The starting design is a 68-residue minibinder whose three helices sit against the transcriptional repressor MprA from Bacillota.

The target sequence is: MQEILLLELFSRVYRRLVRRLAPLFQAEGFSGTEILVLWKVHKKGSLRATELAGHIGIPPSTFTGIFDRLVARGLLKRVPDPEDRRSVLVRGTPALKDFMGRFTVAVENELRSIFKSLPAESSRRILADLQLILQYLDREEGDGCGRVQKETN

The starting binder is: EDLDFFMTMLVINKFFDENPNISKEQFDKVYKSFKEDFEESYKDSPSYKDKLKRLELSFDGYYKEYFQ

Backbone model:
């Protein structure tokens, strides 16, 4: 079925693109869990250590090991909680801000590199066809339906 | 803001791809946490509805893959 083949190709292309970008996380030797921790701290500014572990859903002992490694690399730091001396705040360092900035630029450059080799005509056709597919999907959503699973109001 | 959201989706994808044995409990905690962060970051975005749909579809896709 041509429609099934299209869905399979979309999925494979998307996953291949994501896998192409995955090494950018690995450039500094970070696991996916470590990147998740760093991204959360970067976005929030500071969090209690116990809150961050809970947000990620990992045991406190596992989180402590991750946190200690990231502190040792100069990306995170412990700050005493002024409201509770026994609590530890997790805060990003200037090195984290610099890493996230370089990481964002690297992702942008890799995206440009991936598509640089396509002839301009091919890029335009692919974009137009993807936009057409989105228009079709948006019409389905406009009827109040947008999920693949059973509708039960 | 579009690049920021794309980065968030990359982080989500890498995390799940490396944790295929995640429990339903951990999955739900991660989902709740990202949804809360999403609201804080994008509630006033002109593309809020589109971004929310993309976030929800990604998590629904991983849920089906791991628990069905």
């Amino acid at each position: 079925m041509q429609e099934i083949l299209l869905l399979e190709l979309f999925s494979r292309v998307y996953r291949r693109l994501v896998r192409r970008l995955a090494p950018l996380f690995q450039a500094e030797g970070f696991s996916g869990t470590e990147i998740l921790v760093l991204w959360k701290v970067h976005k929030k500014g500071s969090l209690r250590a116990t809150e961050l572990a809970g947000h990620i859903g990992i045991p406190p002992s596992t989180f402590t090991g991750i946190f200690d490694r990231l502190v040792a690399r100069g990306l995170l730091k412990r700050v005493p909680d002024p409201e509770d001396r026994r609590s530890v705040l997790v805060r990003g360092t200037p090195a984290l801000k610099d890493f996230m900035g370089r990481f964002t630029v690297a992702v942008e450059n890799e995206l440009r590199s991936i598509f640089k080799s396509l002839p301009a005509e091919s890029s335009r056709r692919i974009l137009a066809d993807l936009q057409l597919i989105l228009q079709y999907l948006d019409r389905e959503e406009g009827d109040g339906c947008g999920r693949v699973q059973k509708e039960t109001n | 803001e579009d690049l920021d959201f794309f980065m968030t989706m990359l982080v989500i994808n890498k995390f799940f791809d490396e944790n295929p044995n995640i429990s339903k409990e951990q999955f739900d905690k991660v989902y709740k946490s990202f949804k809360e962060d999403f609201e804080e970051s994008y509630k006033d975005s002109p593309s809020y509805k589109d971004k929310l749909k993309r976030l929800e579809l990604s998590f629904d896709g991983y849920y089906k893959e791991y628990f069905q």

Helix 1 lays F6, M7, L10 and V11 along a hydrophobic target surface that includes L21, W39 and V107. Helix 2 meets the target's K40, K44 and the stretch from H55 to G57, while helix 3 makes little contact. All structures and outcomes here are computed predictions, untested by experiment. Each step modifies the best binder so far, the incumbent.

With D4W and E40D, does the binder still hold on as well? No, it is predicted to hold far less well. Binder D4 and E40 had formed salt bridges with target K43 and K44, and no reliable pose remains. Removing one charge and shortening the other's reach could both matter.

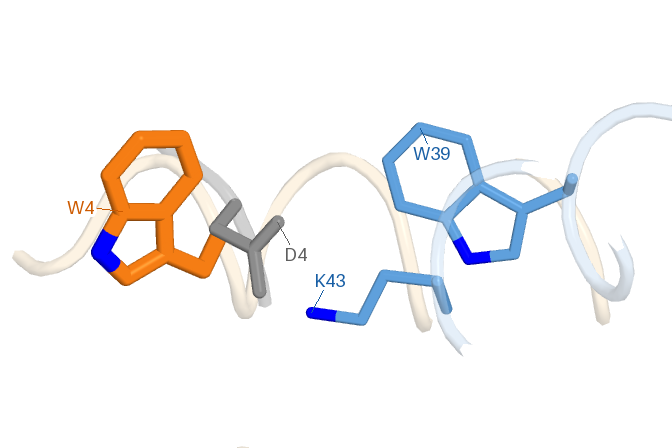
D4W overlaid on the earlier pose near target W39 and K43, with the old side chain gray, the new orange and target residues blue. In every panel, a dashed line is a polar contact in that particular model; the description keeps to bonds found in a majority of the models.

Are E39K and K53S a help, a hindrance or neither? Neither, by prediction, so the incumbent stays. Binder position 39 has no stable contact either way, and the contact that K53 gives up with target E141 appears dispensable.

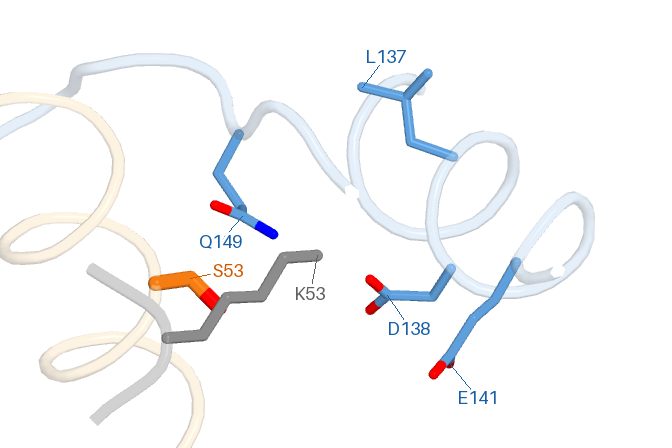
K53S near target L137, D138, E141 and Q149.

Is combining K14A, N19D and V30Y an upgrade or a downgrade? A large predicted downgrade, with no dependable placement. Binder K14 had rested against target F25 and G32, N19 had grazed T33, and V30 had met I56. Lost packing, new charge or tyrosine's bulk could each be responsible.

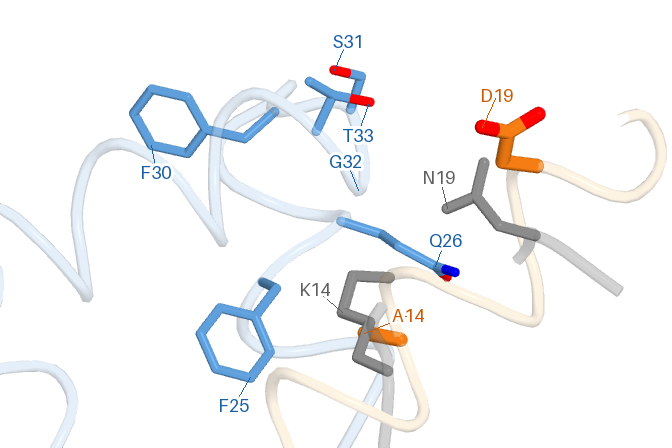
K14A and N19D near target F25, G32 and T33.

Do D2E and E18D make a poorer binder? No, a better one in the model, and both carry forward. Binder position 2 stays off the interface. The shorter D18 keeps the hydrogen bond to target G32's backbone and now nestles against that residue. Binder F15 also gains G32, and N19 bonds to target T33, although N13 loses its bond to target Y14. A snugger local fit may explain the gain.

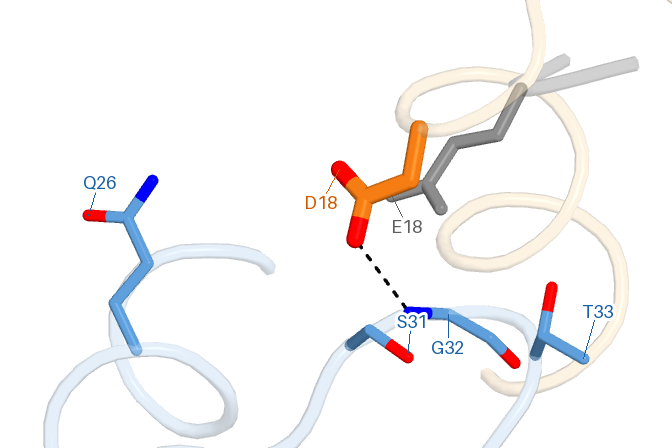
E18D near target S31, G32 and T33.

Does the grip survive D4F and V11L? No, it is predicted to weaken greatly, leaving the pose uncertain. Phenylalanine cannot replace the salt bridge to target K43, and leucine may crowd the space valine filled among target I35, L36 and W39.

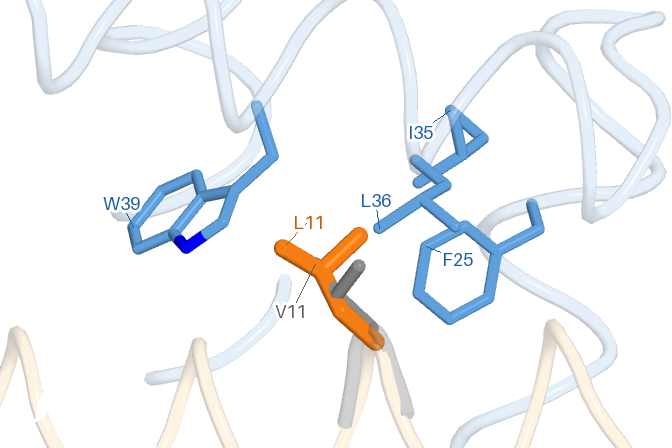
V11L overlaid on the earlier pose, near target F25, I35, L36 and W39.

What is the verdict on Q26I and K29N? A major predicted hindrance, with no convincing pose. Both original residues lay against target G57, and binder Q26 hydrogen-bonded to target I56's backbone. Isoleucine's side chain cannot make that bond, a plausible but unisolated cause.

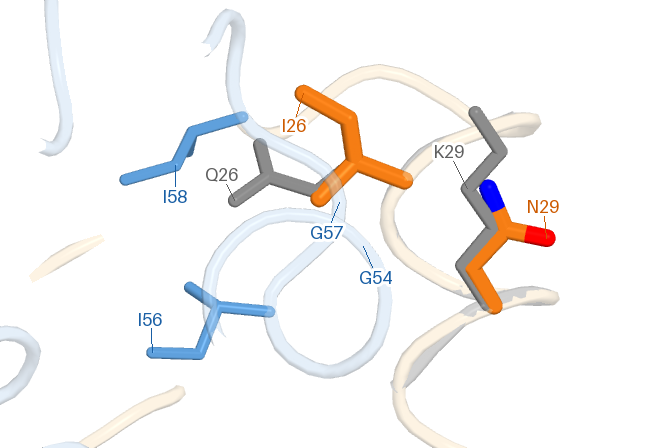
Q26I and K29N overlaid on the earlier pose, near target I56, G57 and I58.

Do D4Y and S33G move binding up or down? Far down, the prediction says, and placement becomes unreliable. The pair removes the salt bridge to target K43 and serine's contacts with target K40 and H55. Glycine may also loosen helix 2.

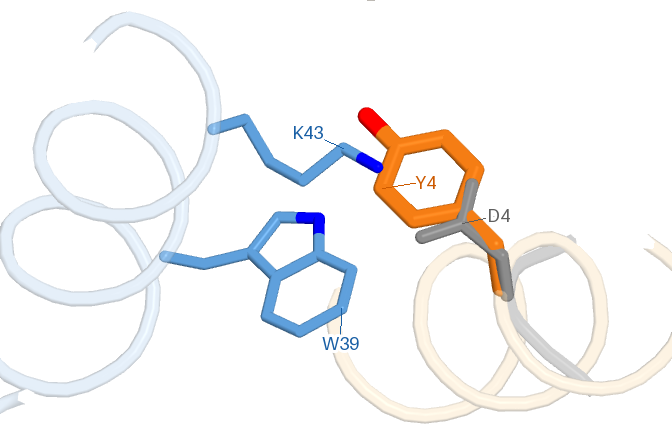
D4Y overlaid on the earlier pose, near target W39 and K43.

Is the variant with K14M and Q26R poorer than the incumbent? Yes, it is modelled as poorer, and it sits differently. Binder position 14 leaves target F25 and G32 for W39, while position 26 loses target I56 and G57 without finding a stable replacement.

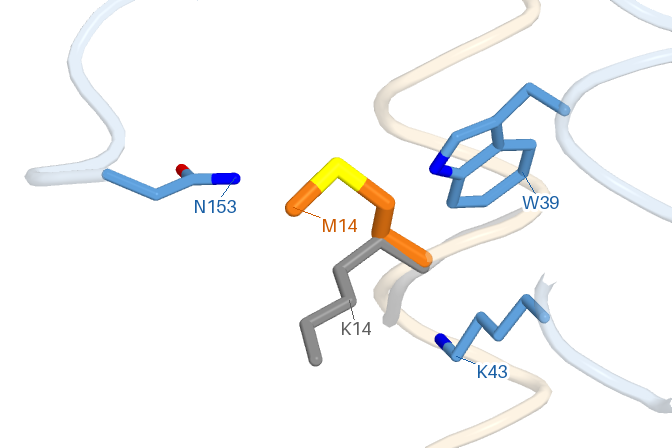
K14M near target W39, K43 and N153, with the old binder overlaid on the new pose.

Does Q26R alone hold on as well as the incumbent? No, its predicted hold is weaker. The pose again changes and the contacts with target I56 and G57 vanish, so in this background arginine is enough to do harm.

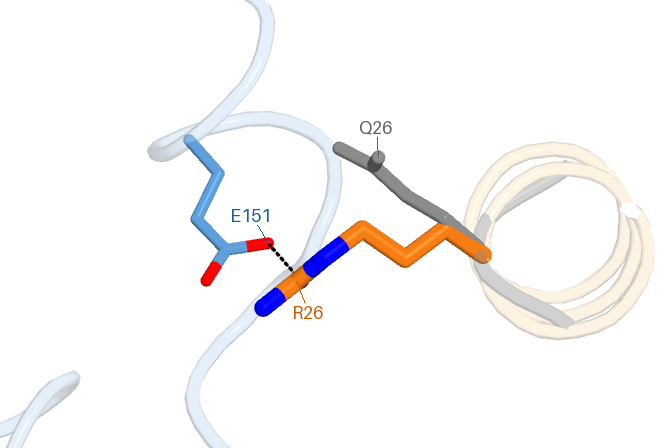
Q26R near target E151, with the old binder overlaid on the new pose.

Do K14I and Y62R help or hinder? They help predicted binding and join the incumbent. Binder I14 keeps target F25 and trades G32 for A22, nonpolar neighbours that plausibly suit it better than lysine. Position 62 loses its faint contact with target R15 and R19, and binder N13 regains its bond to target Y14. Neither substitution can take sole credit.

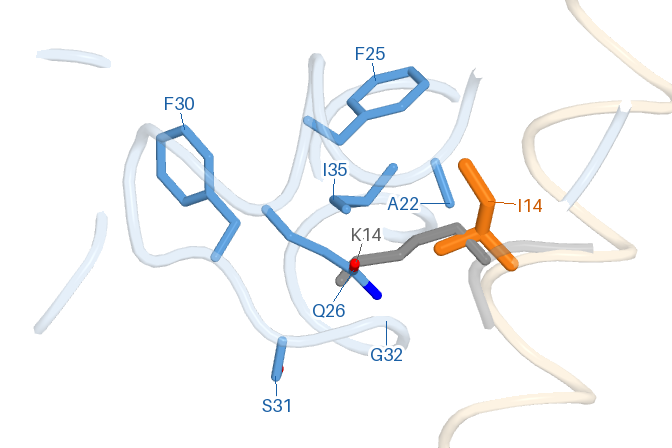
K14I near target A22, F25 and G32.

Are F6M, F15K and D37L an upgrade or a downgrade? A steep computed downgrade, with no trustworthy pose. Binder F6 had engaged target L21, V107 and L111, F15 had covered G32, T33 and L36, and D37 had paired with K40 and K44. Hydrophobic packing and charge pairing probably suffer together.

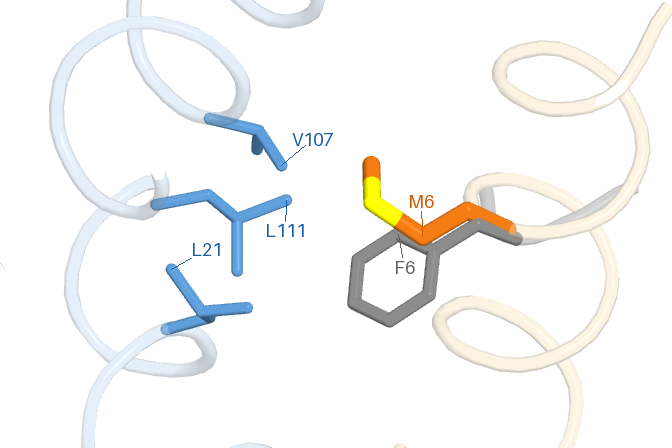
F6M overlaid on the earlier pose, near target L21, V107 and L111.

Do M7I and D17G give a poorer binder? No, an equivalent one by prediction, and the incumbent stands. Binder I7 retains target W39, F103 and T104 but loses V107, suggesting that another hydrophobic side chain can serve. D17 had only brushed target V18. Binder D50 also comes near the like-charged target D138.

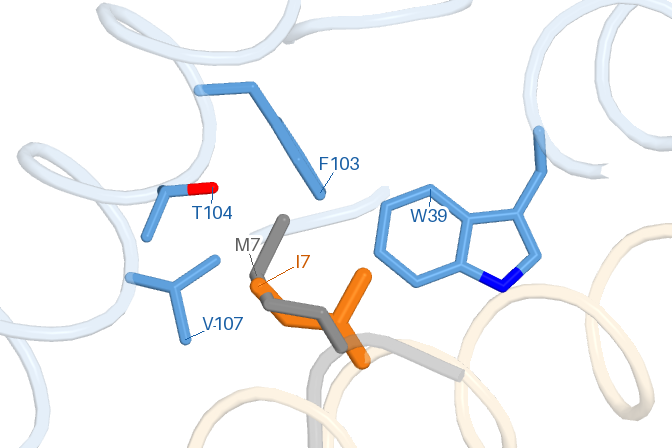
M7I near target W39, F103, T104 and V107.

Is the hold as good with M9I and V11Y? No, it is expected to be weaker. Binder position 9 skims target Y14 either way. Y11 keeps target F25, I35 and W39 but exchanges L36 for F103, so the large ring may fit this site less comfortably than valine.

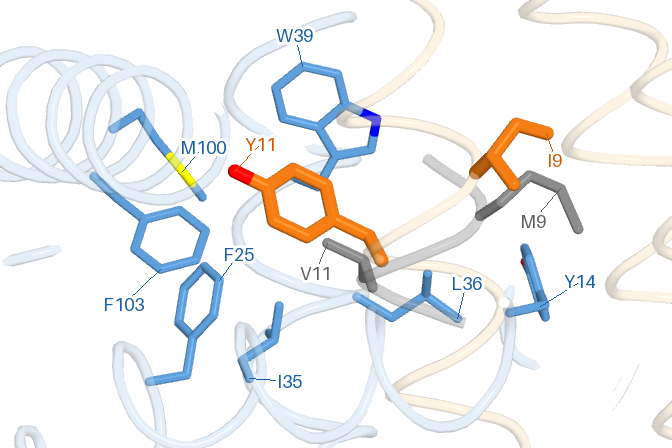
V11Y and M9I near target Y14, L36, W39 and F103.

Are Q26R, K53S and R54M a help or a hindrance? A predicted help, and all three are kept. Binder R26 preserves the contacts with target I56 and G57, adds I58, and hydrogen-bonds to T33, which binder N19 releases. Neither S53 nor M54 has a stable contact. Since Q26R alone hurt earlier, its fit seems to depend on these companions or on the intervening K14I and Y62R.

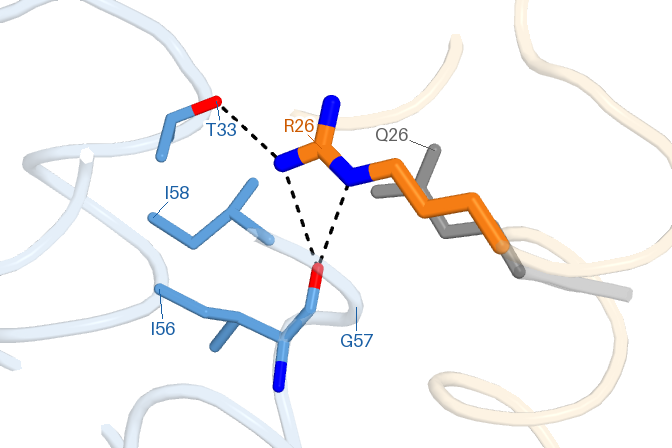
Q26R near target T33, I56, G57 and I58.

Do N13H, I14G and D18Q amount to an upgrade or a downgrade? A sideways move in the model, so they are not kept. Binder H13 still meets target V18, G14 loses most of its packing, and Q18 touches target Q26 and G32 without the backbone bond. New contacts, from binder L10 to target A22 and V107 and from M54 to Y14, may compensate.

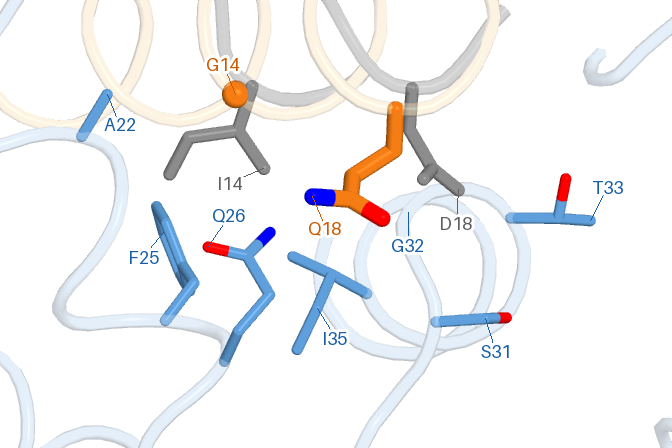
D18Q and I14G near target A22, F25, Q26 and G32.

Is the binder poorer with D18E, R26I and D37P? Yes, far poorer by prediction, with no settled pose. Isoleucine forfeits the hydrogen bonds to target T33 and I56. Proline removes the salt bridges to target K40 and K44 and may distort helix 2. Binder E18, which bonded to target G32 at the start, seems a less likely culprit.

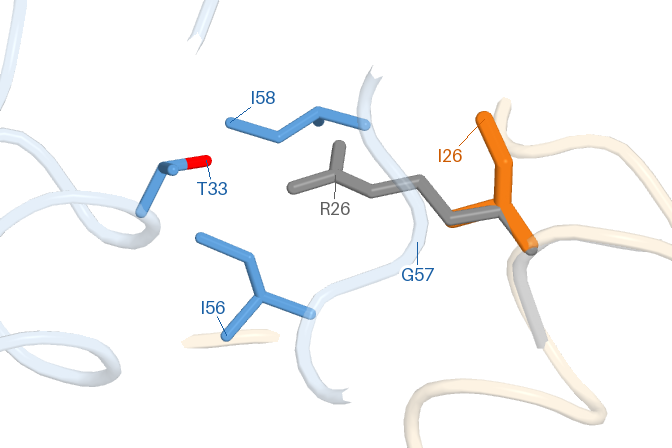
R26I overlaid on the earlier pose, near target T33, I56, G57 and I58.

Does F34N hold onto the target as well as before? Yes, and even better in the model, so it is kept. Asparagine only grazes target L36 and K40, where phenylalanine had packed. Elsewhere, binder N19 bonds to target T33, S33 bonds to target H55's backbone, and M54 meets target Y14. The local contacts do not explain the gain, but a smaller residue may let the helices settle better.

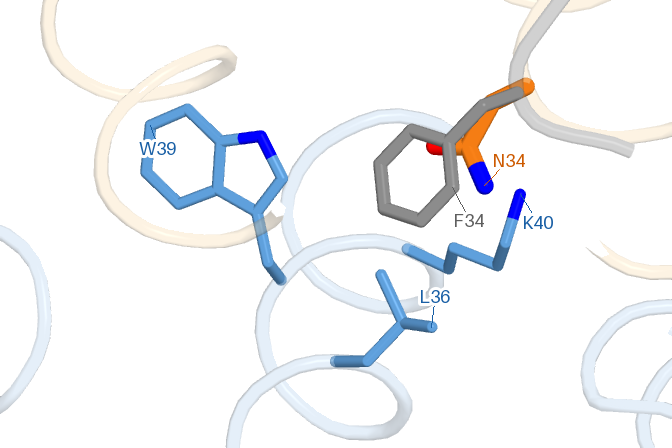
F34N near target L36, W39 and K40.

The best design combines D2E, K14I, E18D, Q26R, F34N, K53S, R54M and Y62R, and is predicted to bind far better than the start, with a confidently modelled interface.

Its sequence is: EELDFFMTMLVINIFFDDNPNISKERFDKVYKSNKEDFEESYKDSPSYKDKLSMLELSFDGRYKEYFQ

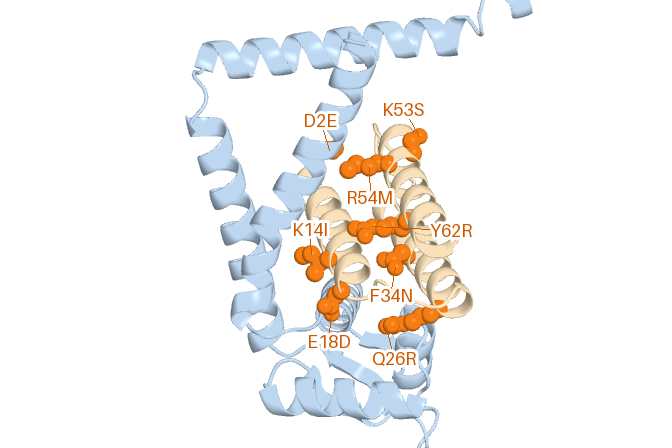
The final complex, with the target pale blue, the binder pale orange and side chains that differ from the start as orange spheres.

For MprA, the predictions favor a hydrophobic face on helix 1, built from binder F6, M7, L10, V11 and F15. Position 7 appears to accept isoleucine, whereas both variants with a larger residue at 11 fare worse. Isoleucine suits position 14 but seems dispensable, and at 34 asparagine is preferred to bulky phenylalanine.

Around that face, they favor acids at binder positions 4, 37 and 40, opposite target K43, K40 and K44. They also favor hydrogen-bonding side chains at 18, 26 and 33, which reach the target backbone at G32, I56 and H55. Position 26 takes glutamine or, in a suitable background, arginine. The changes to avoid are aromatics at 4, lysine at 15, isoleucine at 26, glycine at 33 and loss of the acid at 37, though each was tried only alongside other substitutions.